Nanobody Substitutions at a Tyrosine–Phenylalanine Surface of a Bacterial Nucleoside Phosphorylase

The most distinctive feature of the site is a tyrosine followed directly by a phenylalanine, an aromatic pair at the centre of a surface that is otherwise rich in charge. The target was a bacterial pyrimidine/purine nucleoside phosphorylase, and the binder was a nanobody (VHH).

Target sequence: MDFTNATIIKKANVYFDGKVSSRTVVLPSGERKTLGFMMPGEYVFGTDAPELMELLAGQAEVRLKEEDPPKTYREGDTFSVPGKSSYSIRAITCLDYCCSYL
Starting nanobody sequence: QVQLQESGGGLVQAGGSLRLSCAASGQTFSLDAVGWFRQAPGKEREFVALIASPGGRTYYADSVQGRFTISRDNAETTVYLQMNSLKPEDTAVYYCAASEDTASDREEDYDYWGQGTQVTVSS

Modelled complex:
């Protein structure tokens, strides 16, 4: 599903020396999301607000808790991260994603 | 436009904890990210941690992951760095920095800087 009439913040968010980048988009409602890209690799992010991650392309393994076995996600899949928590993600391929902040 | 003031530095023994604070004033509603950097004697300044809009997403340098926690108060005018399990190699001047339009681990993307606070971890 495409966004229409959104404001795009032109300067990228940059993490892991450029291996993860995203741009913030602001919907007409005022809701903010980030559209991002990850090179193959392993990454850890923390949350304050809950997040909904939607994979638009590629494959990844995700752990919400370090002790859990990883779960595999691919194009069309989503996963939720609780607020005030963290997750690790292994991009098996390049990933294209949309992150919503709840 | 934005002023940043660090506090909470000091001398601590290895294994100990410190909490740094970064108070922001001025046009703070325009900030997308607040980060911490540090510079040890004879070394280049390096990224430590950031907290970003939207949603307060956090990100840490590998060297501090699991030991340091960045957070902010409900009014989002003060950012904290809780430093646990401190090691002598954490000794540095710690700088708070803020960016108006991006979250980044690169110091050149930060628009405002505090004056720094010294953290010394003795063995």
């Amino acid at each position: 599903m495409d966004f229409t009439n959104a404001t795009i913040i032109k300067k990228a968010n940059v993490y892991f020396d450029g291996k993860v980048s995203s741009r913030t988009v602001v919907l007409p409602s005022g809701e903010r999301k980030t559209l991002g890209f990850m090179m193959p690799g392993e990454y850890v992010f923390g949350t304050d607000a809950p997040e909904l991650m939607e994979l638009l392309a590629g494959q990844a393994e995700v752990r919400l808790k370090e002790e859990d076995p990883p779960k595999t996600y691919r194009e069309g899949d989503t996963f939720s991260v609780p607020g005030k928590s963290s997750y690790s993600i292994r991009a098996i391929t390049c990933l294209d994603y949309c992150c919503s902040y709840l | 436009q934005v002023q940043l003031q660090e506090s909470g530095g000091g001398l601590v023994q290895a294994g100990g904890s410190l909490r740094l604070s970064c108070a922001a004033s001025g046009q703070t509603f325009s900030l997308d990210a607040v980060g911490w950097f540090r510079q040890a004697p004879g070394k280049e300044r390096e990224f430590v941690a950031l907290i970003a809009s939207p949603g307060g997403r956090t990100y840490y340098a590998d060297s501090v992951q699991g030991r340091f926690t960045i957070s902010r108060d409900n009014a989002e005018t003060t950012v904290y760095l809780q430093m646990n399990s401190l090691k002598p190699e954490d000794t540095a001047v710690y700088y708070c920095a803020a960016s108006e339009d991006t979250a980044s681990d690169r110091e050149e993307d930060y628009d405002y800087w505090g004056q720094g606070t010294q953290v010394t971890v003795s063995s």

Residues were numbered sequentially along each chain. The aromatic pair is Tyr15 and Phe16 of the target. Around it lie basic residues (Lys11, Arg32), acidic ones (Asp17, Asp48, Glu51) and the exposed strand edges of Val14 and Gly46. The starting nanobody met this surface with its second and third loops, CDR2 and CDR3. Structures and outcomes alike were computed, not measured: the effects described are plausible predictions of a structural model, and none has been verified. Each mutant was compared with the working design, the best found up to that point.

1. The first mutant carried P54A/R106M. In the working design, Pro54 in CDR2 packed against target residues Arg32, Thr34 and Tyr101, while Arg106 in CDR3 lay against Val14. The substitution set P54A/R106M was predicted to underperform the working design, which was retained. Ala54 only grazed Arg32 and Tyr101, and Met106 held no lasting contact. The smaller alanine probably covered less of the target, although the two effects cannot be separated.

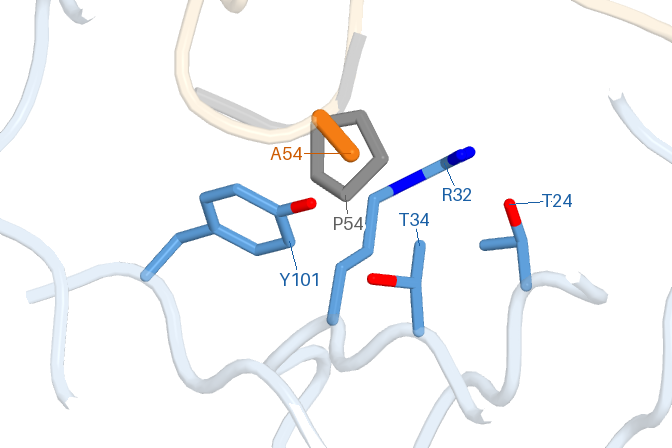
Close-up of P54A with target residues Thr24, Arg32, Thr34 and Tyr101; the old side chain is gray, the new one orange and the target blue. These views use one predicted model apiece and draw its polar contacts as dashes; the discussion ignores those that don't recur across predictions.

2. The second mutant, A52M/G55L, also altered CDR2. Ala52 made slight contact with Tyr15, and Gly55 formed a backbone-to-backbone hydrogen bond with Ala49 of the target. The pair was annotated as affinity-reducing in the prediction, and the working design stood. Leu55 kept the bond to Ala49 and added packing on Arg32 and Tyr101, but neighbouring Pro54 lost its contacts with Thr34 and Tyr101. The bulkier leucine may have displaced the proline.

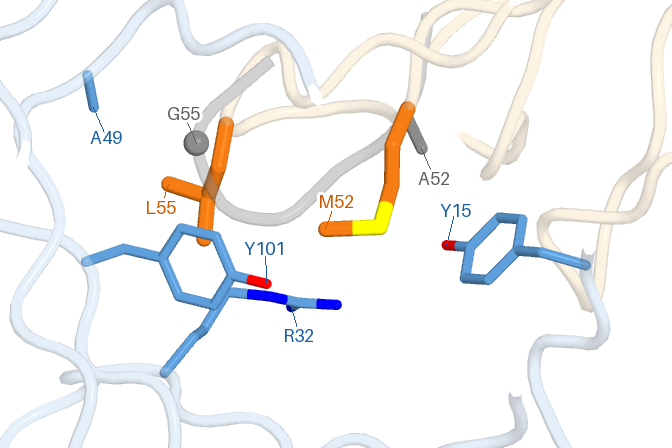
Close-up of G55L and A52M with target residues Tyr15, Arg32, Ala49 and Tyr101.

3. The third mutant, A103S/D105I, changed CDR3 where it runs beside the aromatic pair. Ala103 packed on Asn13 and Tyr15, with backbone hydrogen bonds to Asn13 and Val14. Asp105 packed on Tyr15, bonded to Val14 through its backbone, and reached the backbone of Phe16 and Asp17 with its side chain. The binder with A103S/D105I was predicted to be a far weaker hit than the working design, which was kept. Ser103 added side-chain hydrogen bonds to Asn13 and Tyr15, but Ile105 lost those to Phe16 and Asp17. A hydrocarbon side chain cannot replace such bonds, which is a likely reason for the decline.

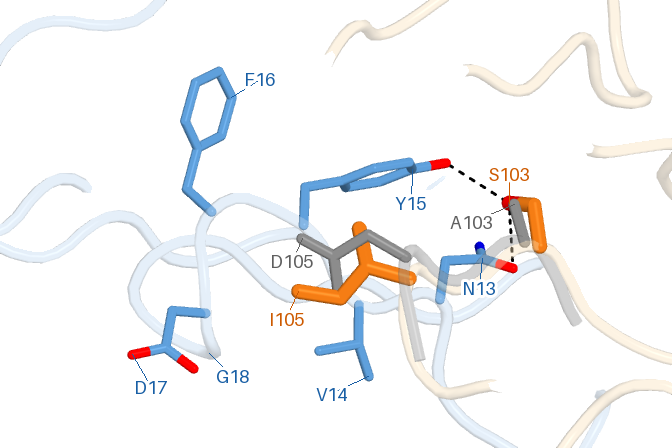
Close-up of A103S and D105I with target residues Asn13, Val14, Tyr15, Phe16, Asp17 and Gly18.

4. The fourth mutant joined P54I to D105L, so that the proline contacts with Arg32, Thr34 and Tyr101 and the polar contacts of Asp105 were altered together. P54I/D105L is best thought of as a severe predicted downgrade to binding, and it was not carried forward. Ile54 still packed on Arg32 and Tyr101. Leu105 packed on Tyr15 and Phe16 but, like isoleucine before it, could not form the side-chain hydrogen bonds of the aspartate, a probable contributor.

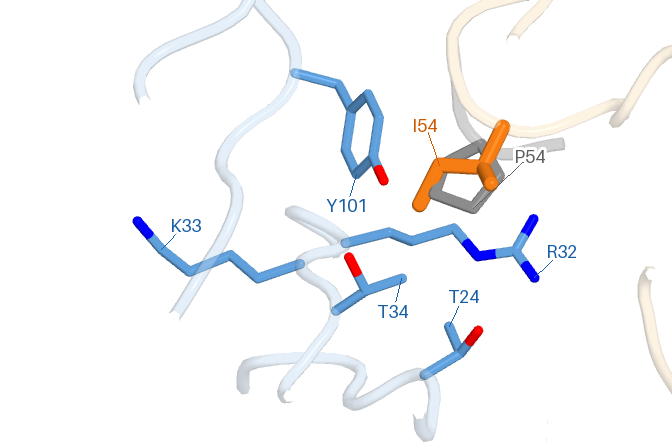
Close-up of P54I with target residues Thr24, Arg32, Lys33, Thr34 and Tyr101.

5. The fifth mutant carried T58N/T102E. Thr58 in CDR2 packed on Gly46 and bonded to its backbone through both backbone and side chain; Thr102 in CDR3 packed on Lys11 and bonded to the backbone of Ala12. It was T58N/T102E whose consequences were computed here, and binding was predicted to worsen; the working design was unchanged. Asn58 kept its packing and backbone pairing, whereas Glu102 moved to Ile9, Ala12 and Asn13. Pro54 also lost its packing on the target, which may have contributed.

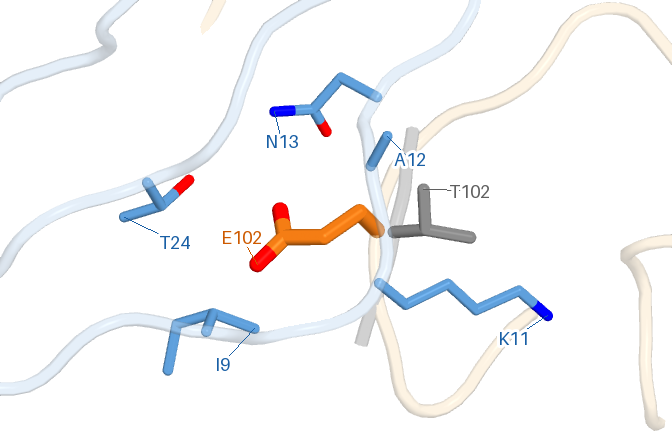
Close-up of T102E with target residues Ile9, Lys11, Ala12, Asn13 and Thr24.

6. The sixth mutant, T58D/T102Y, placed different side chains at the same two positions, with the same contacts to Gly46, Lys11 and Ala12 at stake. Measured against the working design, this substitution set was predicted to underperform by a wide margin, and it was set aside. Asp58 retained its backbone pairing with Gly46, and Tyr102 packed on Lys11 and Ala12. Pro54 again lost its packing, a plausible part of the cost.

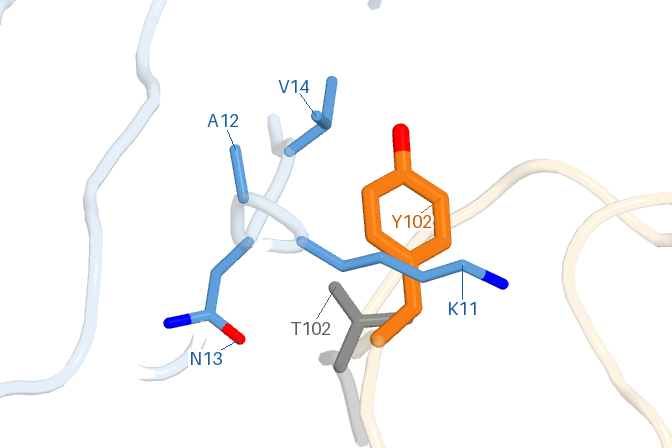
Close-up of T102Y with target residues Lys11, Ala12, Asn13 and Val14.

7. The seventh mutant, D32Y/T58S, paired a change in CDR1 with a smaller side chain at position 58. Asp32 of the binder only brushed Arg32 of the target, while Thr58 held Gly46 as before. The annotation for D32Y/T58S was affinity-enhancing, as a prediction, and both substitutions were carried forward. Tyr32 made no lasting contact, and Ser58 kept only the backbone pairing with Gly46. Since several CDR3 contacts were also lost, the contacts do not explain the gain.

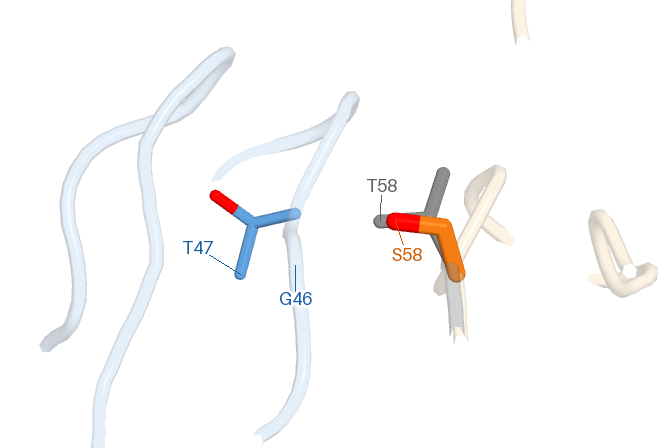
Close-up of T58S with target residues Gly46 and Thr47.

8. The eighth mutant carried S53I/Y59I. Ser53 touched Asn13 and Thr24 lightly; Tyr59 packed on Tyr15 and Phe16 and bonded to the backbone of Phe16. The binder with S53I/Y59I was predicted to be a stronger hit than the working design and replaced it. Ile59 gave up the hydrogen bond but packed on Phe45 as well as the aromatic pair, while Ile53 merely grazed Arg32. An aliphatic side chain probably suits this hydrophobic patch, although Asp101 also regained a salt bridge with Lys11.

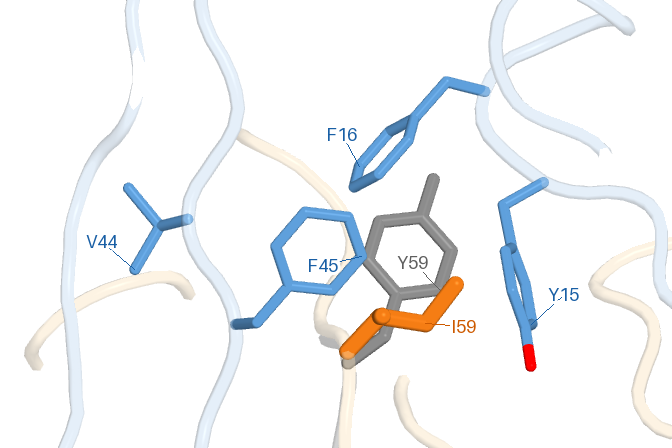
Close-up of Y59I with target residues Tyr15, Phe16, Val44 and Phe45.

9. The ninth mutant, Y32H/I59V, revisited two altered positions. Tyr32 now hydrogen-bonded to Thr24, and Ile59 packed on Tyr15, Phe16 and Phe45. Y32H/I59V may be thought of as a roughly neutral edit in the prediction, and the working design remained in place. His32 bonded to Asn13 instead, and Val59 kept all three aromatic contacts, as might be expected of a similar aliphatic side chain.

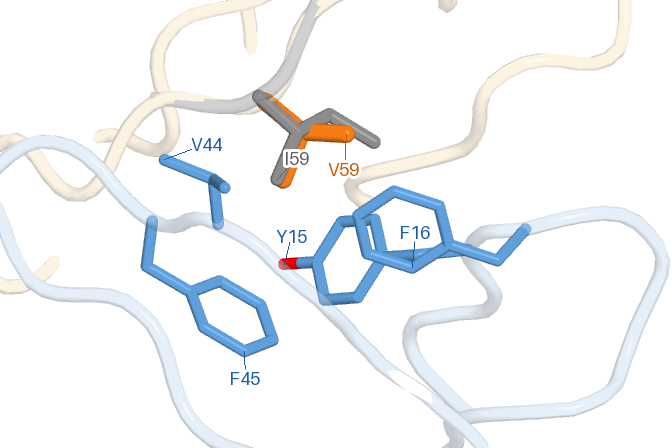
Close-up of I59V with target residues Tyr15, Phe16, Val44 and Phe45.

10. The tenth mutant was G56L/R57T. Gly56 lay close to Gly46, Thr47 and Asp48 without firm contact; Arg57 packed on Phe45, formed a salt bridge with Glu51 and hydrogen-bonded to Tyr87. For G56L/R57T, predicted binding held at about the same level, and neither substitution was adopted. Thr57 lost the salt bridge and kept only marginal contacts, while Leu56 packed on Asp48. The larger side chain at position 56 may have offset the loss at 57, but the pair does not settle this.

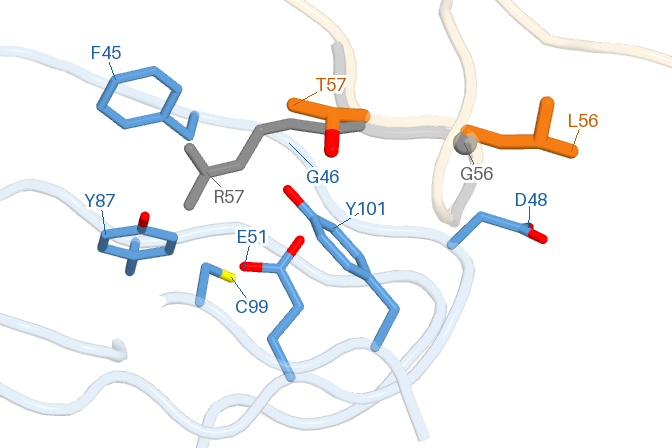
Close-up of R57T and G56L with target residues Phe45, Gly46, Asp48, Glu51, Tyr87, Cys99 and Tyr101.

11. The eleventh mutant, Y32D/I59Y, restored the starting residues at both positions, giving up the Tyr32 bond to Thr24 and the packing of Ile59 on Phe45. The set was predicted to underperform the working design severely, and the design stayed as it was. Tyr59 recovered its hydrogen bond to the backbone of Phe16, and Asp32 only grazed Arg32. Pro54 lost much of its packing, which may have added to the penalty.

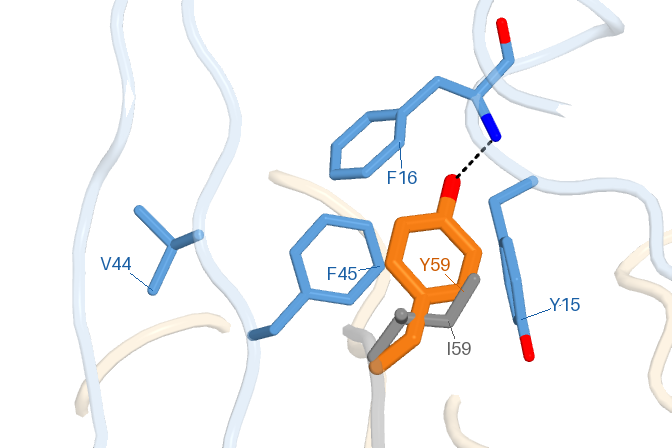
Close-up of I59Y with target residues Tyr15, Phe16, Val44 and Phe45.

12. The twelfth mutant, T102N/D105E, made conservative changes in CDR3. Thr102 packed on Lys11 and bonded to the backbone of Ala12; Asp105 packed on Tyr15 and bonded to Val14 and to the backbone of Phe16. The predicted annotation was approximately affinity-neutral, and the working design was kept. Asn102 preserved both contacts. Glu105 lost the pairing with Val14 but reached the backbone of Phe16 and Asp17, probably because it retained the acidic group.

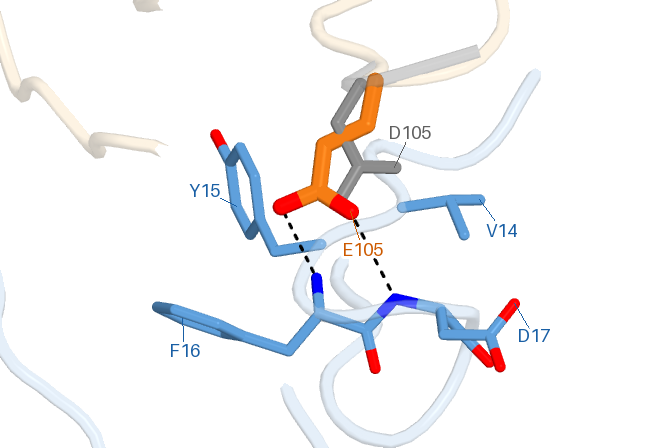
Close-up of D105E with target residues Val14, Tyr15, Phe16 and Asp17.

13. The thirteenth mutant combined G56Y with I59V. Gly56 was again only near Gly46, Thr47 and Asp48, and Ile59 packed on the three aromatic residues. The binder with G56Y/I59V was predicted to be a stronger hit than the working design, and both substitutions were carried forward. Tyr56 packed on Asp48, while Val59 kept the contacts of isoleucine. The larger surface of tyrosine may have helped, but Asp101 also exchanged its salt bridge with Lys11 for one with Arg32.

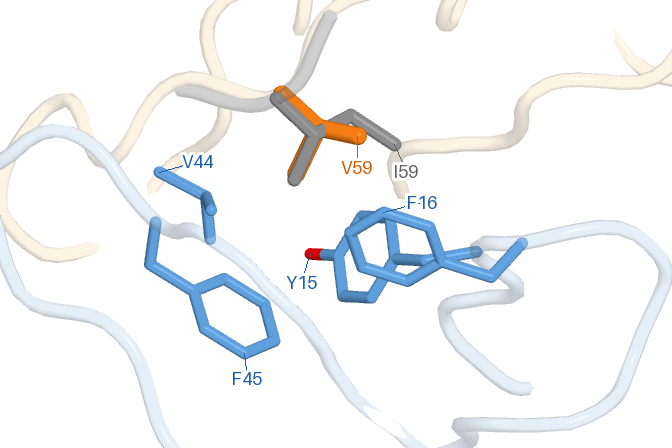
Close-up of I59V with target residues Tyr15, Phe16, Val44 and Phe45.

14. The fourteenth mutant, A52T/G55P, returned to the tip of CDR2, where Ala52 grazed Tyr15 and Gly55 paired with the backbone of Ala49. A52T/G55P is to be thought of as a large predicted downgrade to binding, and it was rejected. Thr52 still only grazed Tyr15. Pro55 packed on Arg32 and Tyr101 but lost the bond to Ala49, and Pro54 lost its packing. Proline has no backbone N–H to offer, which may explain part of the loss.

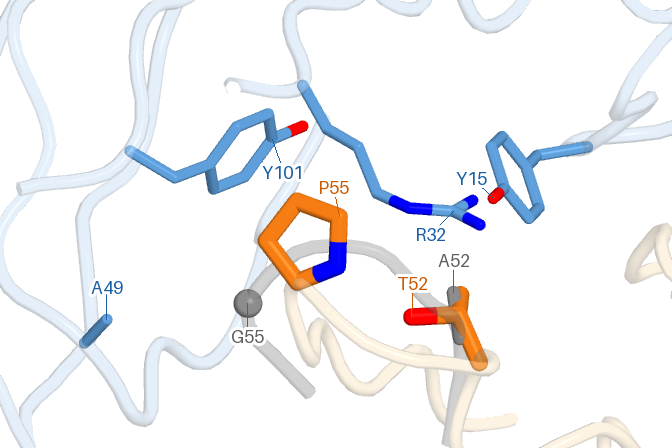
Close-up of G55P and A52T with target residues Tyr15, Arg32, Ala49 and Tyr101.

15. The fifteenth mutant was D101R/T102V. Asp101 formed a salt bridge with Arg32 of the target, and Thr102 packed on Lys11. With D101R/T102V in place, binding was predicted to worsen greatly, and the working design was unchanged. Arg101 only grazed Ile9, while Val102 packed on Lys11 and Ala12. Placing a positive charge near a basic surface was probably unfavourable.

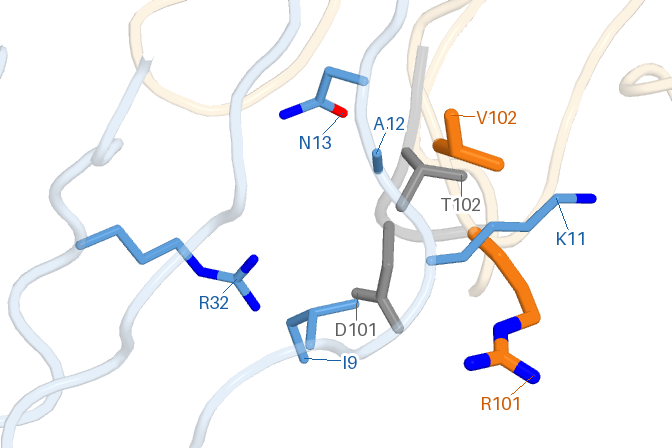
Close-up of T102V and D101R with target residues Ile9, Lys11, Ala12, Asn13 and Arg32.

16. The sixteenth mutant carried G55Y/S104R. Gly55 was paired with Ala49, and Ser104 lightly touched Val14. This substitution set was predicted to fall far short of the working design, which was retained. Tyr55 hydrogen-bonded to Asn13 and packed on Thr34 and Tyr101; Arg104 packed on Lys11 and Val14 and bonded to the backbone of Ala12. These gains came with the loss of the Ala49 pairing and most of the Pro54 packing, a likely reason for the result.

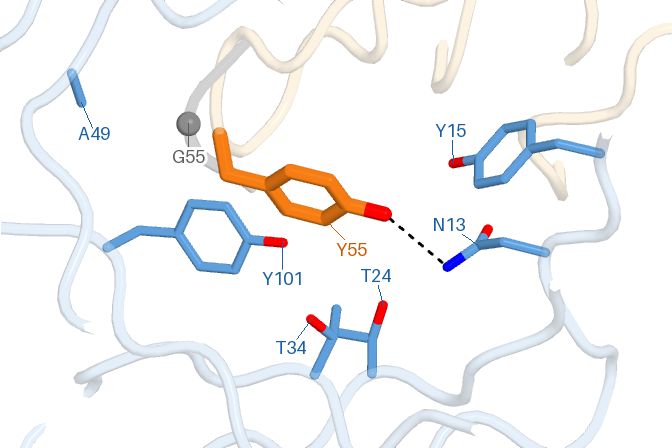
Close-up of G55Y with target residues Asn13, Tyr15, Thr24, Thr34, Ala49 and Tyr101.

17. The seventeenth mutant, D105M/R106I, again replaced the acidic residue that bonded to Val14, Phe16 and Asp17, together with the arginine packed on Val14. The predicted annotation was affinity-reducing, and the mutant was not adopted. Met105 kept only its packing on Tyr15, and Ile106 made no lasting contact. Asp105 sits close to the like-charged Asp17, yet its hydrogen bonds apparently outweighed any repulsion.

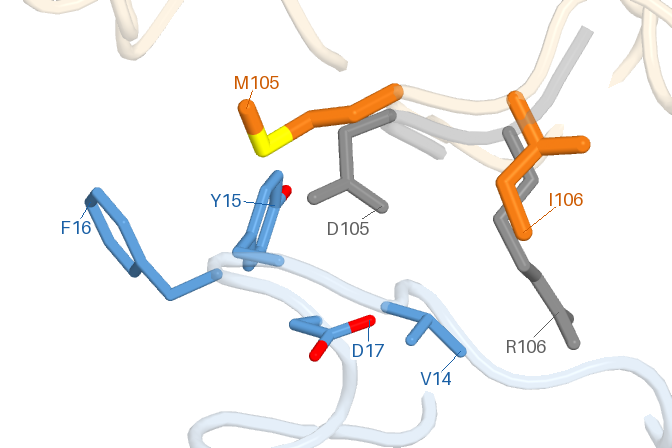
Close-up of D105M and R106I with target residues Val14, Tyr15, Phe16 and Asp17.

18. The eighteenth mutant, G55R/R57L, affected the Gly55 pairing with Ala49 and the Arg57 contacts with Phe45, Glu51 and Tyr87. The binder with G55R/R57L was predicted to be a much weaker hit than the working design, which stood. Arg55 packed on Asp48 and Leu57 on Tyr15, but the Ala49 pairing and the Pro54 packing disappeared. Because R57T had been tolerated alongside G56L, the disruption around position 55 is the likelier cause.

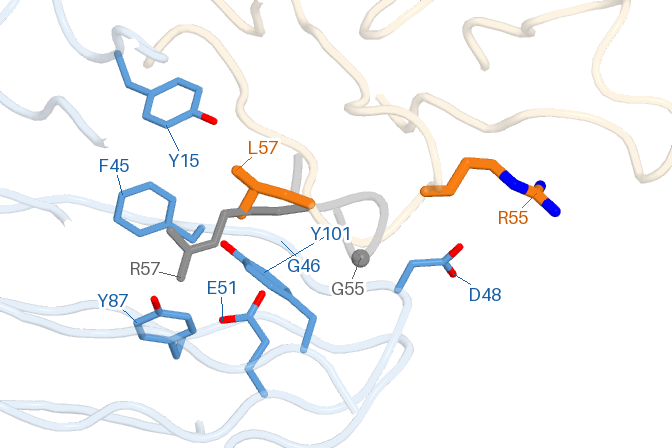
Close-up of R57L and G55R with target residues Tyr15, Phe45, Gly46, Asp48, Glu51, Tyr87 and Tyr101.

19. The nineteenth mutant, S58T/V59Y, restored the starting residues at two CDR2 positions. Ser58 was paired with the backbone of Gly46, and Val59 packed on Tyr15, Phe16 and Phe45. S58T/V59Y can be thought of as a predicted downgrade to binding, and the working design was kept. Thr58 preserved its pairing, and Tyr59 kept all three aromatic contacts while adding a bond to the backbone of Phe16. The salt bridge between Asp101 and Arg32 was lost, but the contacts give no full explanation.

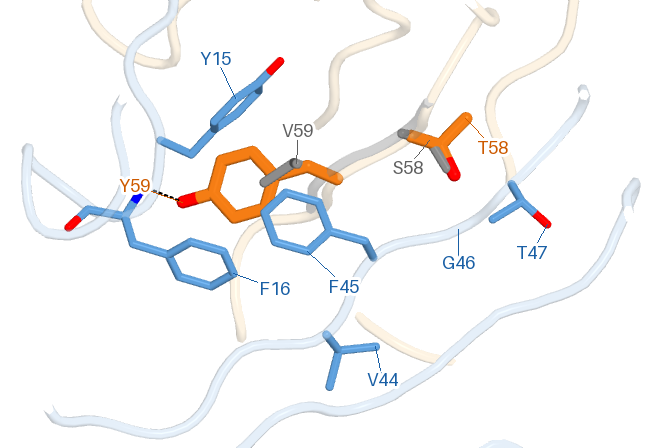
Close-up of V59Y and S58T with target residues Tyr15, Phe16, Val44, Phe45, Gly46 and Thr47.

The best design overall was therefore the one produced by the thirteenth mutant. It differed from the starting nanobody by D32Y, S53I, G56Y, T58S and Y59V, and was predicted to be far better than it.

Final nanobody sequence: QVQLQESGGGLVQAGGSLRLSCAASGQTFSLYAVGWFRQAPGKEREFVALIAIPGYRSVYADSVQGRFTISRDNAETTVYLQMNSLKPEDTAVYYCAASEDTASDREEDYDYWGQGTQVTVSS

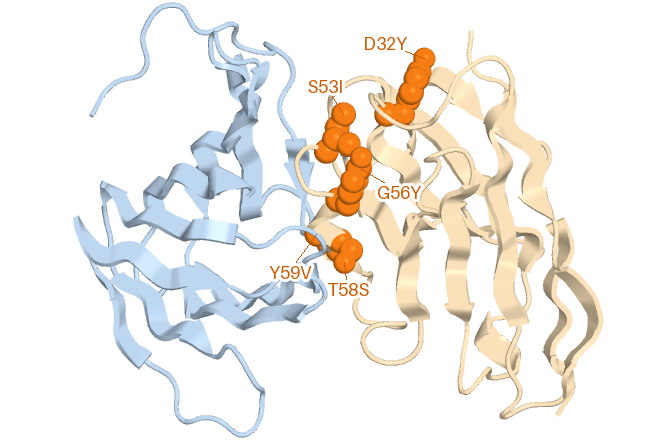
The whole final complex, with the target in pale blue, the binder in pale orange and the side chains that differ from the start shown as orange spheres.

Taken together, the predictions favor a binder that covers the target's aromatic patch with a modest aliphatic side chain and keeps its polar contacts at the edges. At position 59, valine or isoleucine facing Tyr15, Phe16 and Phe45 was favored over tyrosine, although every comparison included a second substitution. Position 105 calls for an acidic side chain that can bond to the backbone around Phe16: glutamate was tolerated, whereas isoleucine, leucine and methionine each accompanied a decline. Gly55 appears best left alone, since leucine, proline, tyrosine and arginine all coincided with losses, and Pro54 should keep its packing on Arg32, Thr34 and Tyr101.

Near the basic residues Lys11 and Arg32, the predictions favor retaining Asp101, and Asp109 offers a further acidic partner for Lys11, though it was never varied. Position 102 accepted threonine or asparagine; glutamate, tyrosine and valine appeared only in weakened mutants. Tyrosine at position 56, against Asp48, and serine at 58, paired with Gly46, belong to the best design, but their separate contributions remain unresolved, as do those of Tyr32 and Ile53. Arg57 makes attractive contacts with Glu51 and Tyr87, yet its necessity is uncertain. The main features to avoid are bulk at position 55, hydrocarbon side chains at 105 and, more tentatively, added positive charge beside Lys11 and Arg32.